User: Which surface of the target does this minibinder cover? The target is an NAD(P)-binding domain-containing protein from the Terrabacteria group.

Target sequence: MSETIVVAGATGYVGRHVVEALDARGYRVLALVRSQERAEAPGPFGAPSLRGRVAEWKVVDYSDSTTLRGVCEGAGRLVSALGVTRQNASPWDIDFLGNLRLLEDAERHGLASFLYVNVLHSESGTSLTMRSKHAFAEALRRSRVAGQIVNPSGYFSDVTDFLLMAKKGFGFTLGDGTAKVNPIHGADLAEFIVEHLAEPSASWDVGGPDTLTYRELEELAFRIAGRRQRILRVRPGILRPLQWAADRSSPRVSNLTRFFLESLRIDAVGTPTGDRRLEPYLRAIHQPPAGNMRSPSLWVEKY

Starting binder: MSEEVKKDLIELFSSLDEKILEEFINAIKSEDKESQEIAIDIMEEIMDILEKNKDKKSYNYDKIKKIFEKFKKEIKK

Predicted structure:
């Protein structure tokens, strides 16, 4: 078996796990990266180095369409975990336009499928991130290439900041923190992706085996940290000046704040998938292994 | 607190004006005592981050510190 799979966003948290899962299954991986050196270093949150797992590297700039043209030549399928990081690029330019250019190239080269890692409820979000992801998902649905859309609830790595804050002695929820989430480990998400790679056009809501409210997530974080529970209930009176400050700061911080806050407001529950459990993961981070834990984000879009 | 979150907080606070900070203070003053104490502790963590990074020239640390000291005084009264 030597089918070539193009992986966009290969150096991000999810992308690294996808490359590992594809390689383990005998696929030939063509990785799109900004830097091979960065890709061969260990990734964030225990995500693997890509060293020895990639058959072909292509150095690209997702904001420069000339670097993306032809990347799908000779490939069978594409998996995109491409999205915004803490880079200065706009989600519209990367999440939407970058993915759109990849889709156009996939169409040009007759790829059998294009799998996109979206986010739950992007269709109802107001942040630029949500709107950009929704816009691309809609373009993919209209494509002649078979579009596969995976909507994850959230990642274990996103929860890490709750633990770090609890270790400092404080946490917060939006209101009573009743919205539900079932975060998934990146490796379990990657296994789901690779298992479904050859299926027809589809959309899946995917989460891990543990469903919690955000309140319960904070309570778990404090229990692991061994600290007395101190949770600030953030009400609209606090939210308004917070978002006002973010909007005056920069477009990047404005978007991140809006995306983060809207993600906490509504249920984001996917079909339970995989067997990696949240509490053991967080306990391992509380007592970290020799490899250093990378600075996590509560944002679902890590590259 | 992760390094990425620290960078986001620094950028957020580097552009604050006094009016936004005072609105933030007023919102916390309307909360119960325990919530006010938690908010003060969170703000103290943020101020520690800002102090450690003040040489990066992106904000007026002394101005922000004065507003935060006013916040603590008003909340504790």
């Amino acid at each position: 078996m030597s089918e070539t799979i193009v992986v966009a966003g290969a150096t991000g948290y999810v992308g690294r796990h996808v490359v590992e899962a594809l390689d383990a299954r005998g696929y030939r991986v063509l990785a799109l990266v900004r830097s091979q050196e960065r890709a061969e270093a260990p990734g964030p949150f225990g995500a693997p180095s890509l060293r020895g797992r990639v058959a072909e590297w292509k150095v690209v700039d997702y904001s420069d369409s000339t670097t993306l043209r032809g990347v799908c030549e000779g490939a069978g399928r594409l998996v995109s975990a491409l999205g915004v990081t803490r880079q200065n690029a706009s989600p519209w330019d990367i999440d939407f336009l970058g993915n759109l250019r990849l889709l156009e190239d996939a169409e040009r080269h007759g790829l059998a499928s294009f799998l996109y890692v979206n986010v739950l409820h992007s269709e109802s979000g107001t942040s630029l991130t949500m709107r950009s992801k929704h816009a691309f998902a809609e373009a993919l649905r209209r494509s002649r290439v078979a579009g596969q859309i995976v909507n994850p609830s959230g990642y274990f790595s996103d929860v890490t900041d709750f633990l770090l804050m609890a270790k400092k002695g404080f946490g917060f929820t939006l209101g009573d923190g009743t919205a539900k989430v079932n975060p998934i480990h990146g490796a379990d998400l990657a296994e789901f992706i690779v298992e479904h790679l050859a299926e027809p056009s589809a959309s899946w809501d995917v989460g891990g085996p543990d469903t919690l409210t955000y309140r319960e997530l904070e309570e778990l974080a404090f229990r692991i940290a061994g600290r007395r529970q101190r949770i600030l209930r953030v009400r609209p009176g606090i939210l308004r000046p917070l978002q006002w400050a973010a909007d005056r700061s920069s477009p990047r911080v404005s978007n991140l704040t809006r995306f983060f806050l809207e993600s906490l407001r509504i249920d984001a529950v996917g079909t339970p998938t995989g067997d990696r459990r949240l509490e053991p993961y967080l306990r391992a981070i509380h007592q970290p292994p020799a490899g250093n834990m990378r600075s996590p984000s509560l944002w679902v879009e890590k590259y | 607190m992760s390094e990425e979150v620290k960078k986001d907080l620094i950028e957020l606070f580097s552009s604050l004006d006094e009016k936004i900070l005072e609105e933030f203070i007023n919102a916390i003053k309307s909360e119960d005592k325990e919530s006010q104490e938690i908010a003060i502790d969170i703000m103290e963590e943020i101020m520690d981050i800002l102090e450690k990074n003040k040489d990066k020239k992106s904000y007026n640390y002394d101005k922000i510190k004065k507003i935060f000291e006013k916040f603590k005084k008003e909340i504790k009264k």

Model: It covers a largely helical stretch from target G237 to L256, nearby strand and loop residues around F170 and L232, and several basic side chains, including R86, K168 and R230. Every structure and outcome here is a computational prediction, with no assay behind it.

User: Take the starting binder as the running best, and apply each change to the running best, replacing it only when a design improves on it. Would E23I make the binder better?

Model: Probably not; it looks worse. Binder E23, in helix 2, lies against target P241 and W244, while isoleucine reaches only P241. The salt bridge from binder D17 to target R248 also goes, so the effect seems to spread beyond the changed residue.

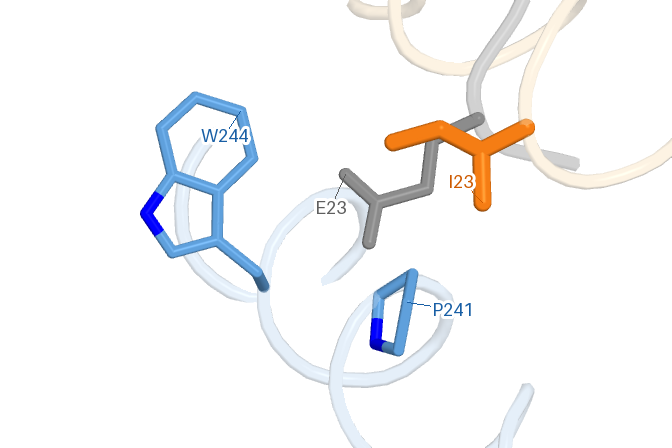
E23I beside target P241 and W244, with the old side chain gray, the new one orange and target residues blue. Throughout, dashed lines are the polar contacts of just the one model drawn; some don't hold up in repeat predictions, and the text doesn't count them.

User: How would I38K change the interaction with the target?

Model: It is predicted to weaken it greatly. Binder I38, in helix 3, nestles against target R230, I231 and L232. With lysine, the binder cannot be placed reliably. A positive charge plausibly suits neither the hydrophobic residues nor the arginine.

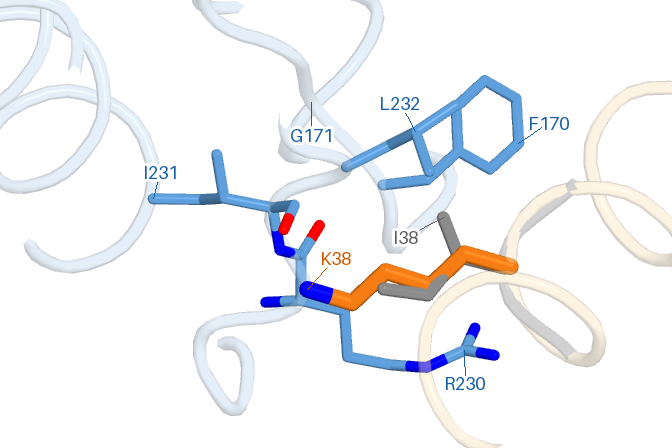
I38K laid onto the earlier design's pose, near target R230, I231 and L232.

User: Should I expect M1I+L12R to boost binding?

Model: No, expect a steep decline. Binder L12, in helix 1, sits against target A245, A246 and V253. Arginine trades that for a hydrogen bond to target T257, while binder I1 settles against target K168, which methionine only grazes. Pushing a charge into a nonpolar patch is a likely cost, though the two changes are not separated.

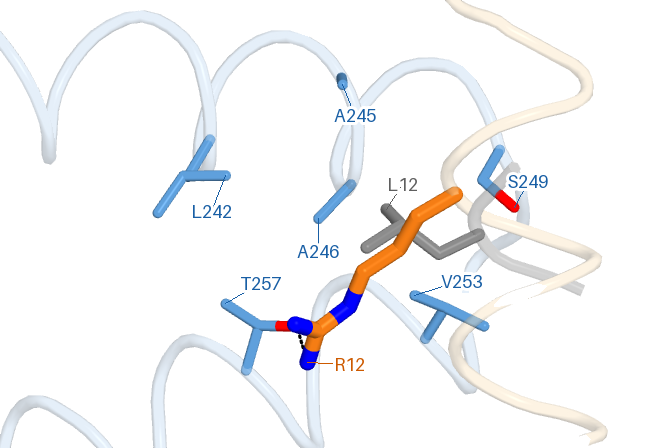
L12R among target A245, A246, V253 and T257.

User: Would I20M+I38D make the binder better?

Model: Probably not; it looks far worse. Binder I20 rests against target W244, A245 and R248, but the new design has no dependable pose to compare. Aspartate might seem a partner for target R230, yet both designs with a charge at binder position 38 fare badly. That suggests a need for hydrophobic contact, although I20M may contribute here.

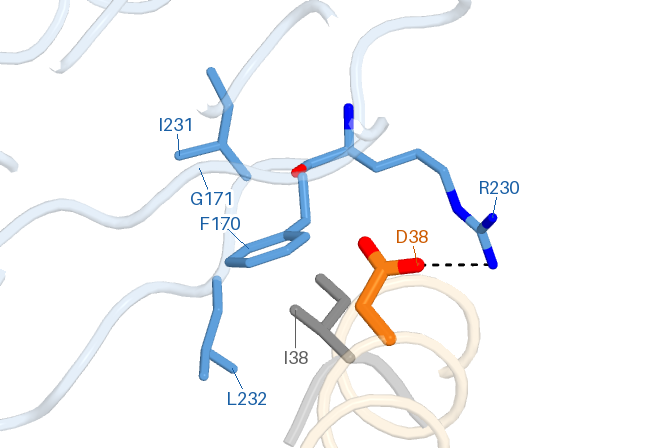
I38D with target R230, I231 and L232.

User: How would I20Q+E45N change the interaction?

Model: It likely wouldn't change it; predicted binding is about the same, so neither change is kept. Binder Q20 retains target W244 but lets go of A245 and R248. Binder N45 stays against target F170 without glutamate's salt bridge to target K168. Contacts elsewhere come and go, and gains such as binder S15 meeting target A245 may offset the losses.

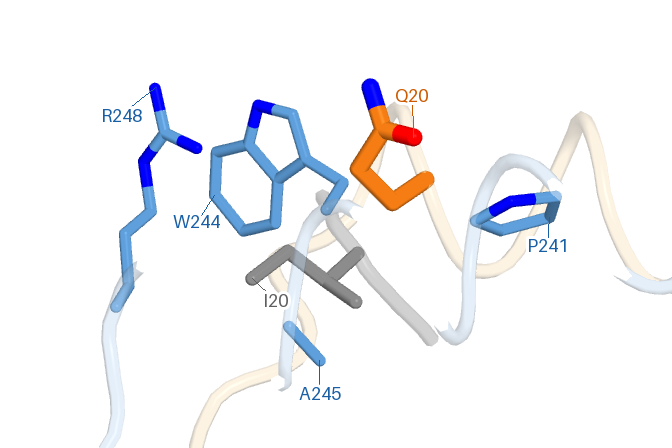
I20Q beside target W244, A245 and R248.

User: Should I expect E3T+E37Y to boost binding?

Model: No, expect a decline. Binder position 3 has no lasting contact before or after, and position 37 only brushes target R230 either way. Some contacts elsewhere disappear, including binder E4 with target R86, but those at the changed positions don't explain the result.

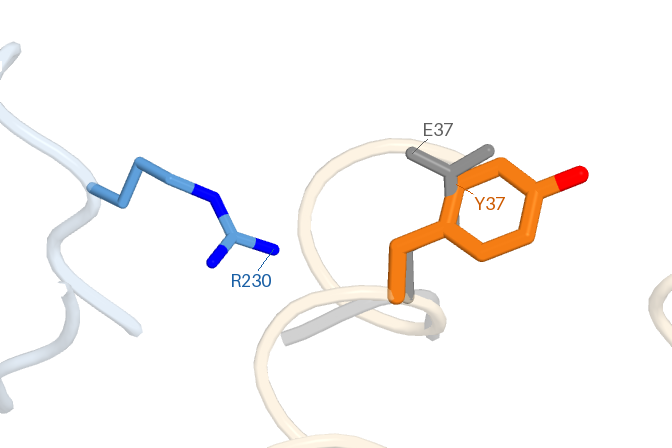
E37Y near target R230.

User: Would E31S make the binder better?

Model: Probably not; it looks much worse. Binder E31, in the loop between helices 2 and 3, forms a salt bridge with target R235, which serine hardly reaches. The bridge from binder D17 to target R248 goes too. Either the lost charge or the shorter side chain could be responsible.

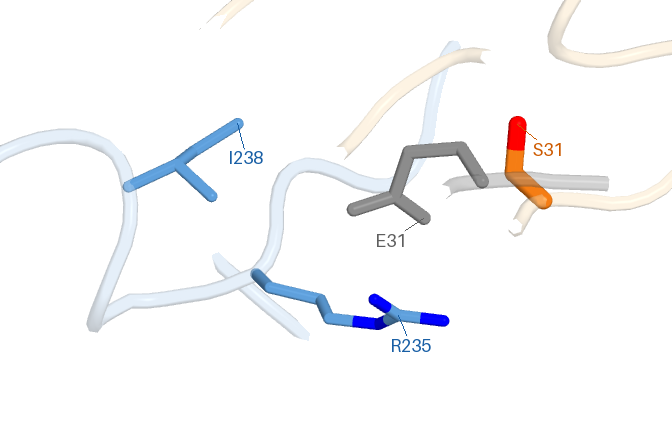
E31S with target R235 and I238.

User: How would E34F+I38V change the interaction?

Model: It is predicted to weaken it sharply. Binder E34 only skims target R228, whereas phenylalanine leans on target R230. Binder V38, a carbon smaller than isoleucine, keeps target R230 and L232 but loses I231, and binder K19 and E23 come away from target W244. Position 38 may need bulk as well as hydrophobicity, but E34F could share the blame.

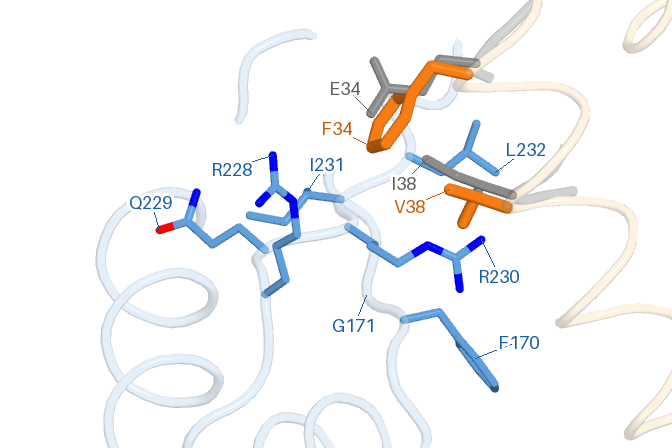
E34F+I38V near target R228, R230, I231 and L232.

User: Should I expect F24Y to boost binding?

Model: No, expect a decline. Binder F24, in helix 2, lies against target P241 and L242, and tyrosine shifts to target I238. Neighboring binder K19, E23 and A27 also lose contacts. The added hydroxyl probably fits poorly on this nonpolar surface and displaces the ring.

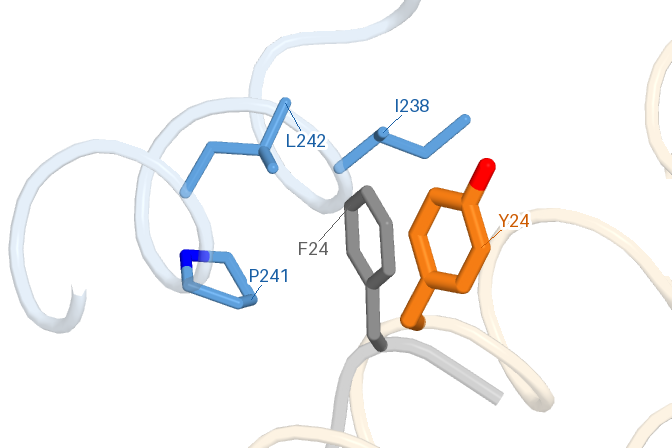
F24Y beside target I238, P241 and L242.

User: Would L12H+F24W make the binder better?

Model: Probably not; it looks worse. Binder H12 keeps leucine's partners and adds target L242, including a hydrogen bond to its backbone. Binder W24 still meets target P241 and L242, though binder E23 loses target W244. These contacts don't readily explain the decline; burying a polar histidine or fitting a larger ring may carry a cost.

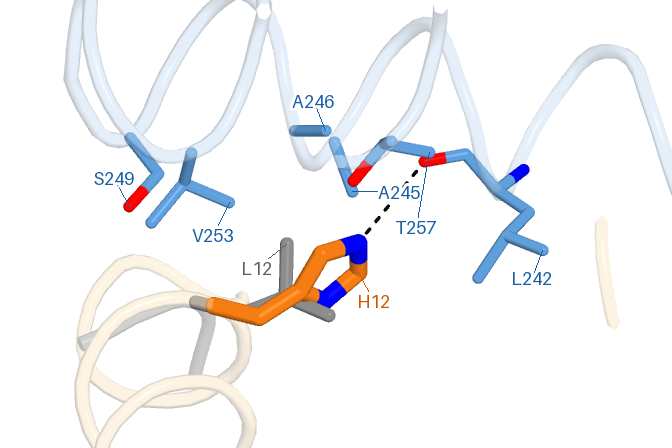
L12H among target L242, A245, A246 and V253.

User: How would L16P change the interaction?

Model: It is predicted to strengthen it, and this design becomes the running best. Binder L16, in the loop between helices 1 and 2, touches target A245, while proline has no consistent partner. Binder M1 gains target F170, and binder S15 loses target S249. The contacts offer no clear explanation, but proline restricts the backbone and may hold the loop in a favorable shape.

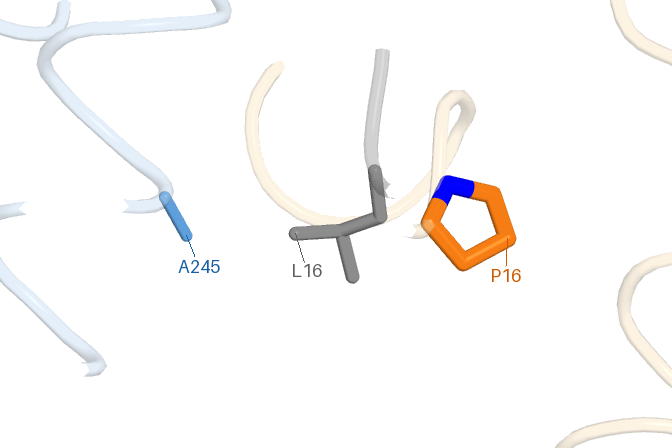
L16P near target A245.

User: With L16P carried forward, should I expect V5L+E31Q to boost binding?

Model: Yes, a boost is predicted, and both changes join the running best. Binder L5 rests against target D161, which valine scarcely reaches. Binder Q31 gives up the salt bridge but lies along target R235 and hydrogen-bonds to the backbone of target R233 and R235. Glutamine keeps glutamate's length, and its amide can donate hydrogen bonds as well as accept them. Charge therefore seems dispensable there, though neither change can take the credit alone.

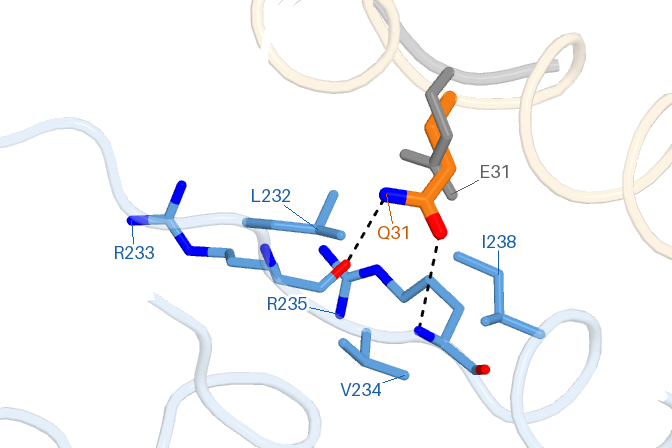
E31Q alongside target R233, V234 and R235.

User: Would K7M make that binder better?

Model: Probably not; it looks unchanged, so binder K7 stays. The lysine only grazes target R252, and methionine makes no persistent contact. Removing a positive charge near an arginine might seem useful, but this position is probably too peripheral to matter.

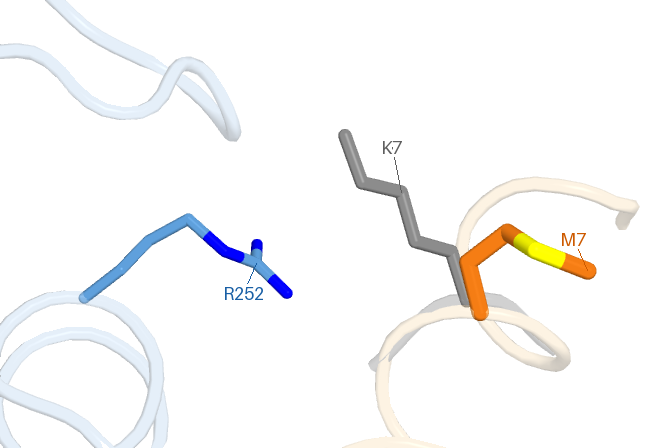
K7M near target R252.

User: How would F24Y change the interaction in the present running best?

Model: It is predicted to weaken it severely. Binder F24 now touches target I238, P241 and L242, and tyrosine keeps only I238. A decline in both backgrounds supports the idea that this patch accommodates the hydroxyl poorly.

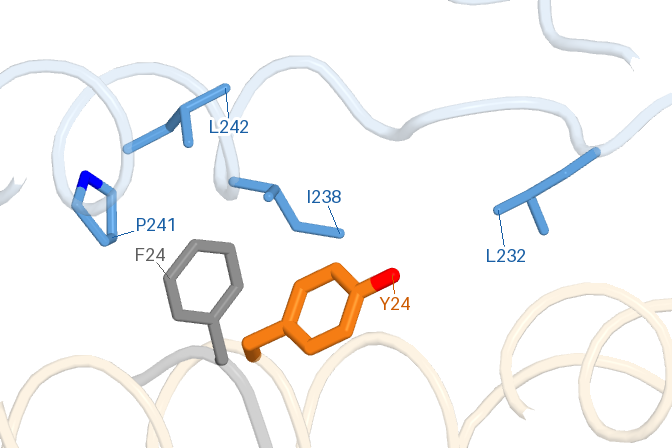
F24Y with target L232, I238, P241 and L242.

User: Should I expect I20V+E23L to boost binding?

Model: No, expect a decline. Binder I20 now contacts target P241, W244 and A245, whereas valine meets target L242 instead. Binder L23 keeps target P241 but lacks glutamate's contact with W244 and the salt bridge it now makes to target R240. Binder L12, D17 and F24 also lose contacts, suggesting a shifted pose. This echoes E23I, although I20V may matter too.

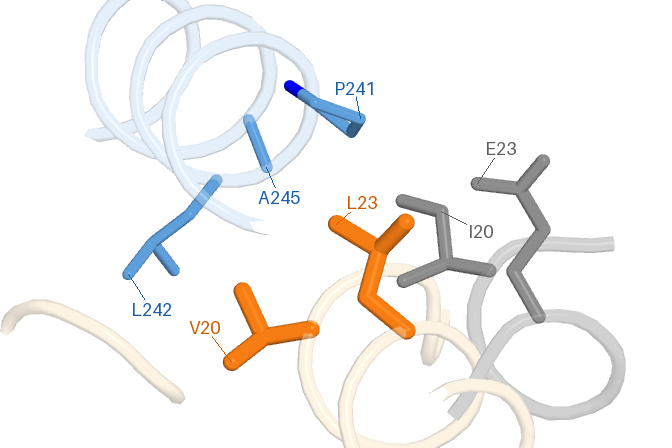
I20V+E23L with the old binder laid onto the new pose, near target P241, L242 and A245.

User: Would E11A make the binder better?

Model: Probably not; it looks far worse. Binder E11, in helix 1, hydrogen-bonds to target S250, forms a salt bridge with R252 and lies against V253. Alanine preserves only the backbone hydrogen bond to target S249. Binder D8 and L12 also lose hydrophobic partners, so the glutamate probably helps seat this part of the helix.

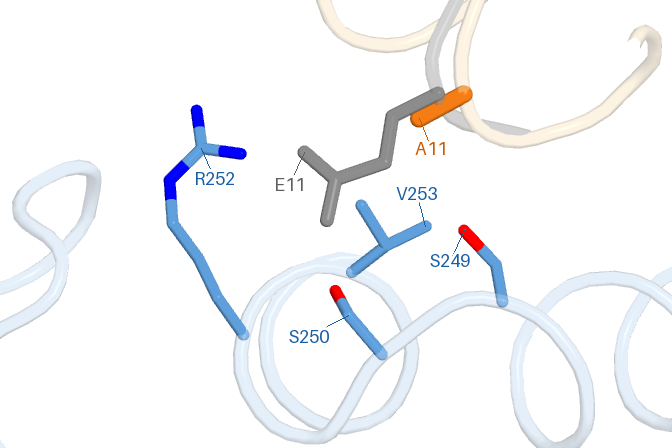
E11A beside target S249, S250, R252 and V253.

User: Which design is best overall?

Model: The one carrying V5L+L16P+E31Q. It is predicted to bind far better than the starting binder, and its interface is modelled with confidence.

Final sequence: MSEELKKDLIELFSSPDEKILEEFINAIKSQDKESQEIAIDIMEEIMDILEKNKDKKSYNYDKIKKIFEKFKKEIKK

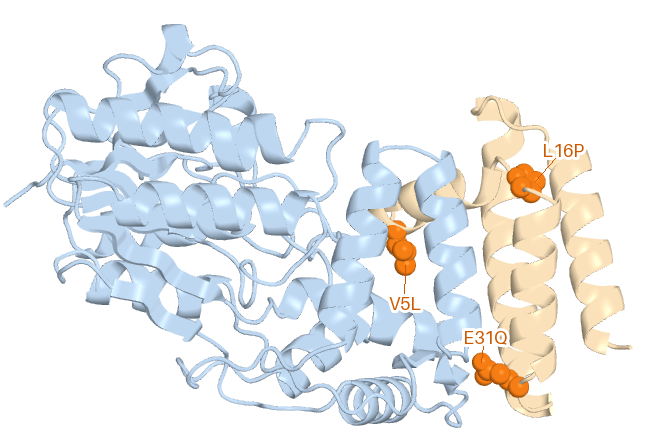
The whole final complex, with the target pale blue, the binder pale orange and the side chains of V5L+L16P+E31Q as orange spheres.

User: What does this target want from a binder?

Model: The predictions favor closely fitting hydrophobic side chains on its nonpolar patches: binder L12 against target A245, A246 and V253, binder F24 against target I238, P241 and L242, and binder I38 against target I231 and L232.

Around them, they favor polar side chains with enough reach: binder E11 for target S250 and R252, binder E23 for target R240 and W244, and binder Q31 for the target backbone at R233 and R235, paired with leucine at binder position 5. Proline is favored in the binder loop at 16. Binder D8, D17, D41 and E45 make further modelled salt bridges, though none is tested alone, and E45N+I20Q is tolerated.

They disfavor lysine at binder position 38, tyrosine at 24, isoleucine at 23, and shortening to alanine at 11 or serine at 31. On the less certain evidence of paired changes, they also argue against arginine or histidine at 12, leucine at 23, tryptophan at 24, and aspartate or valine at 38.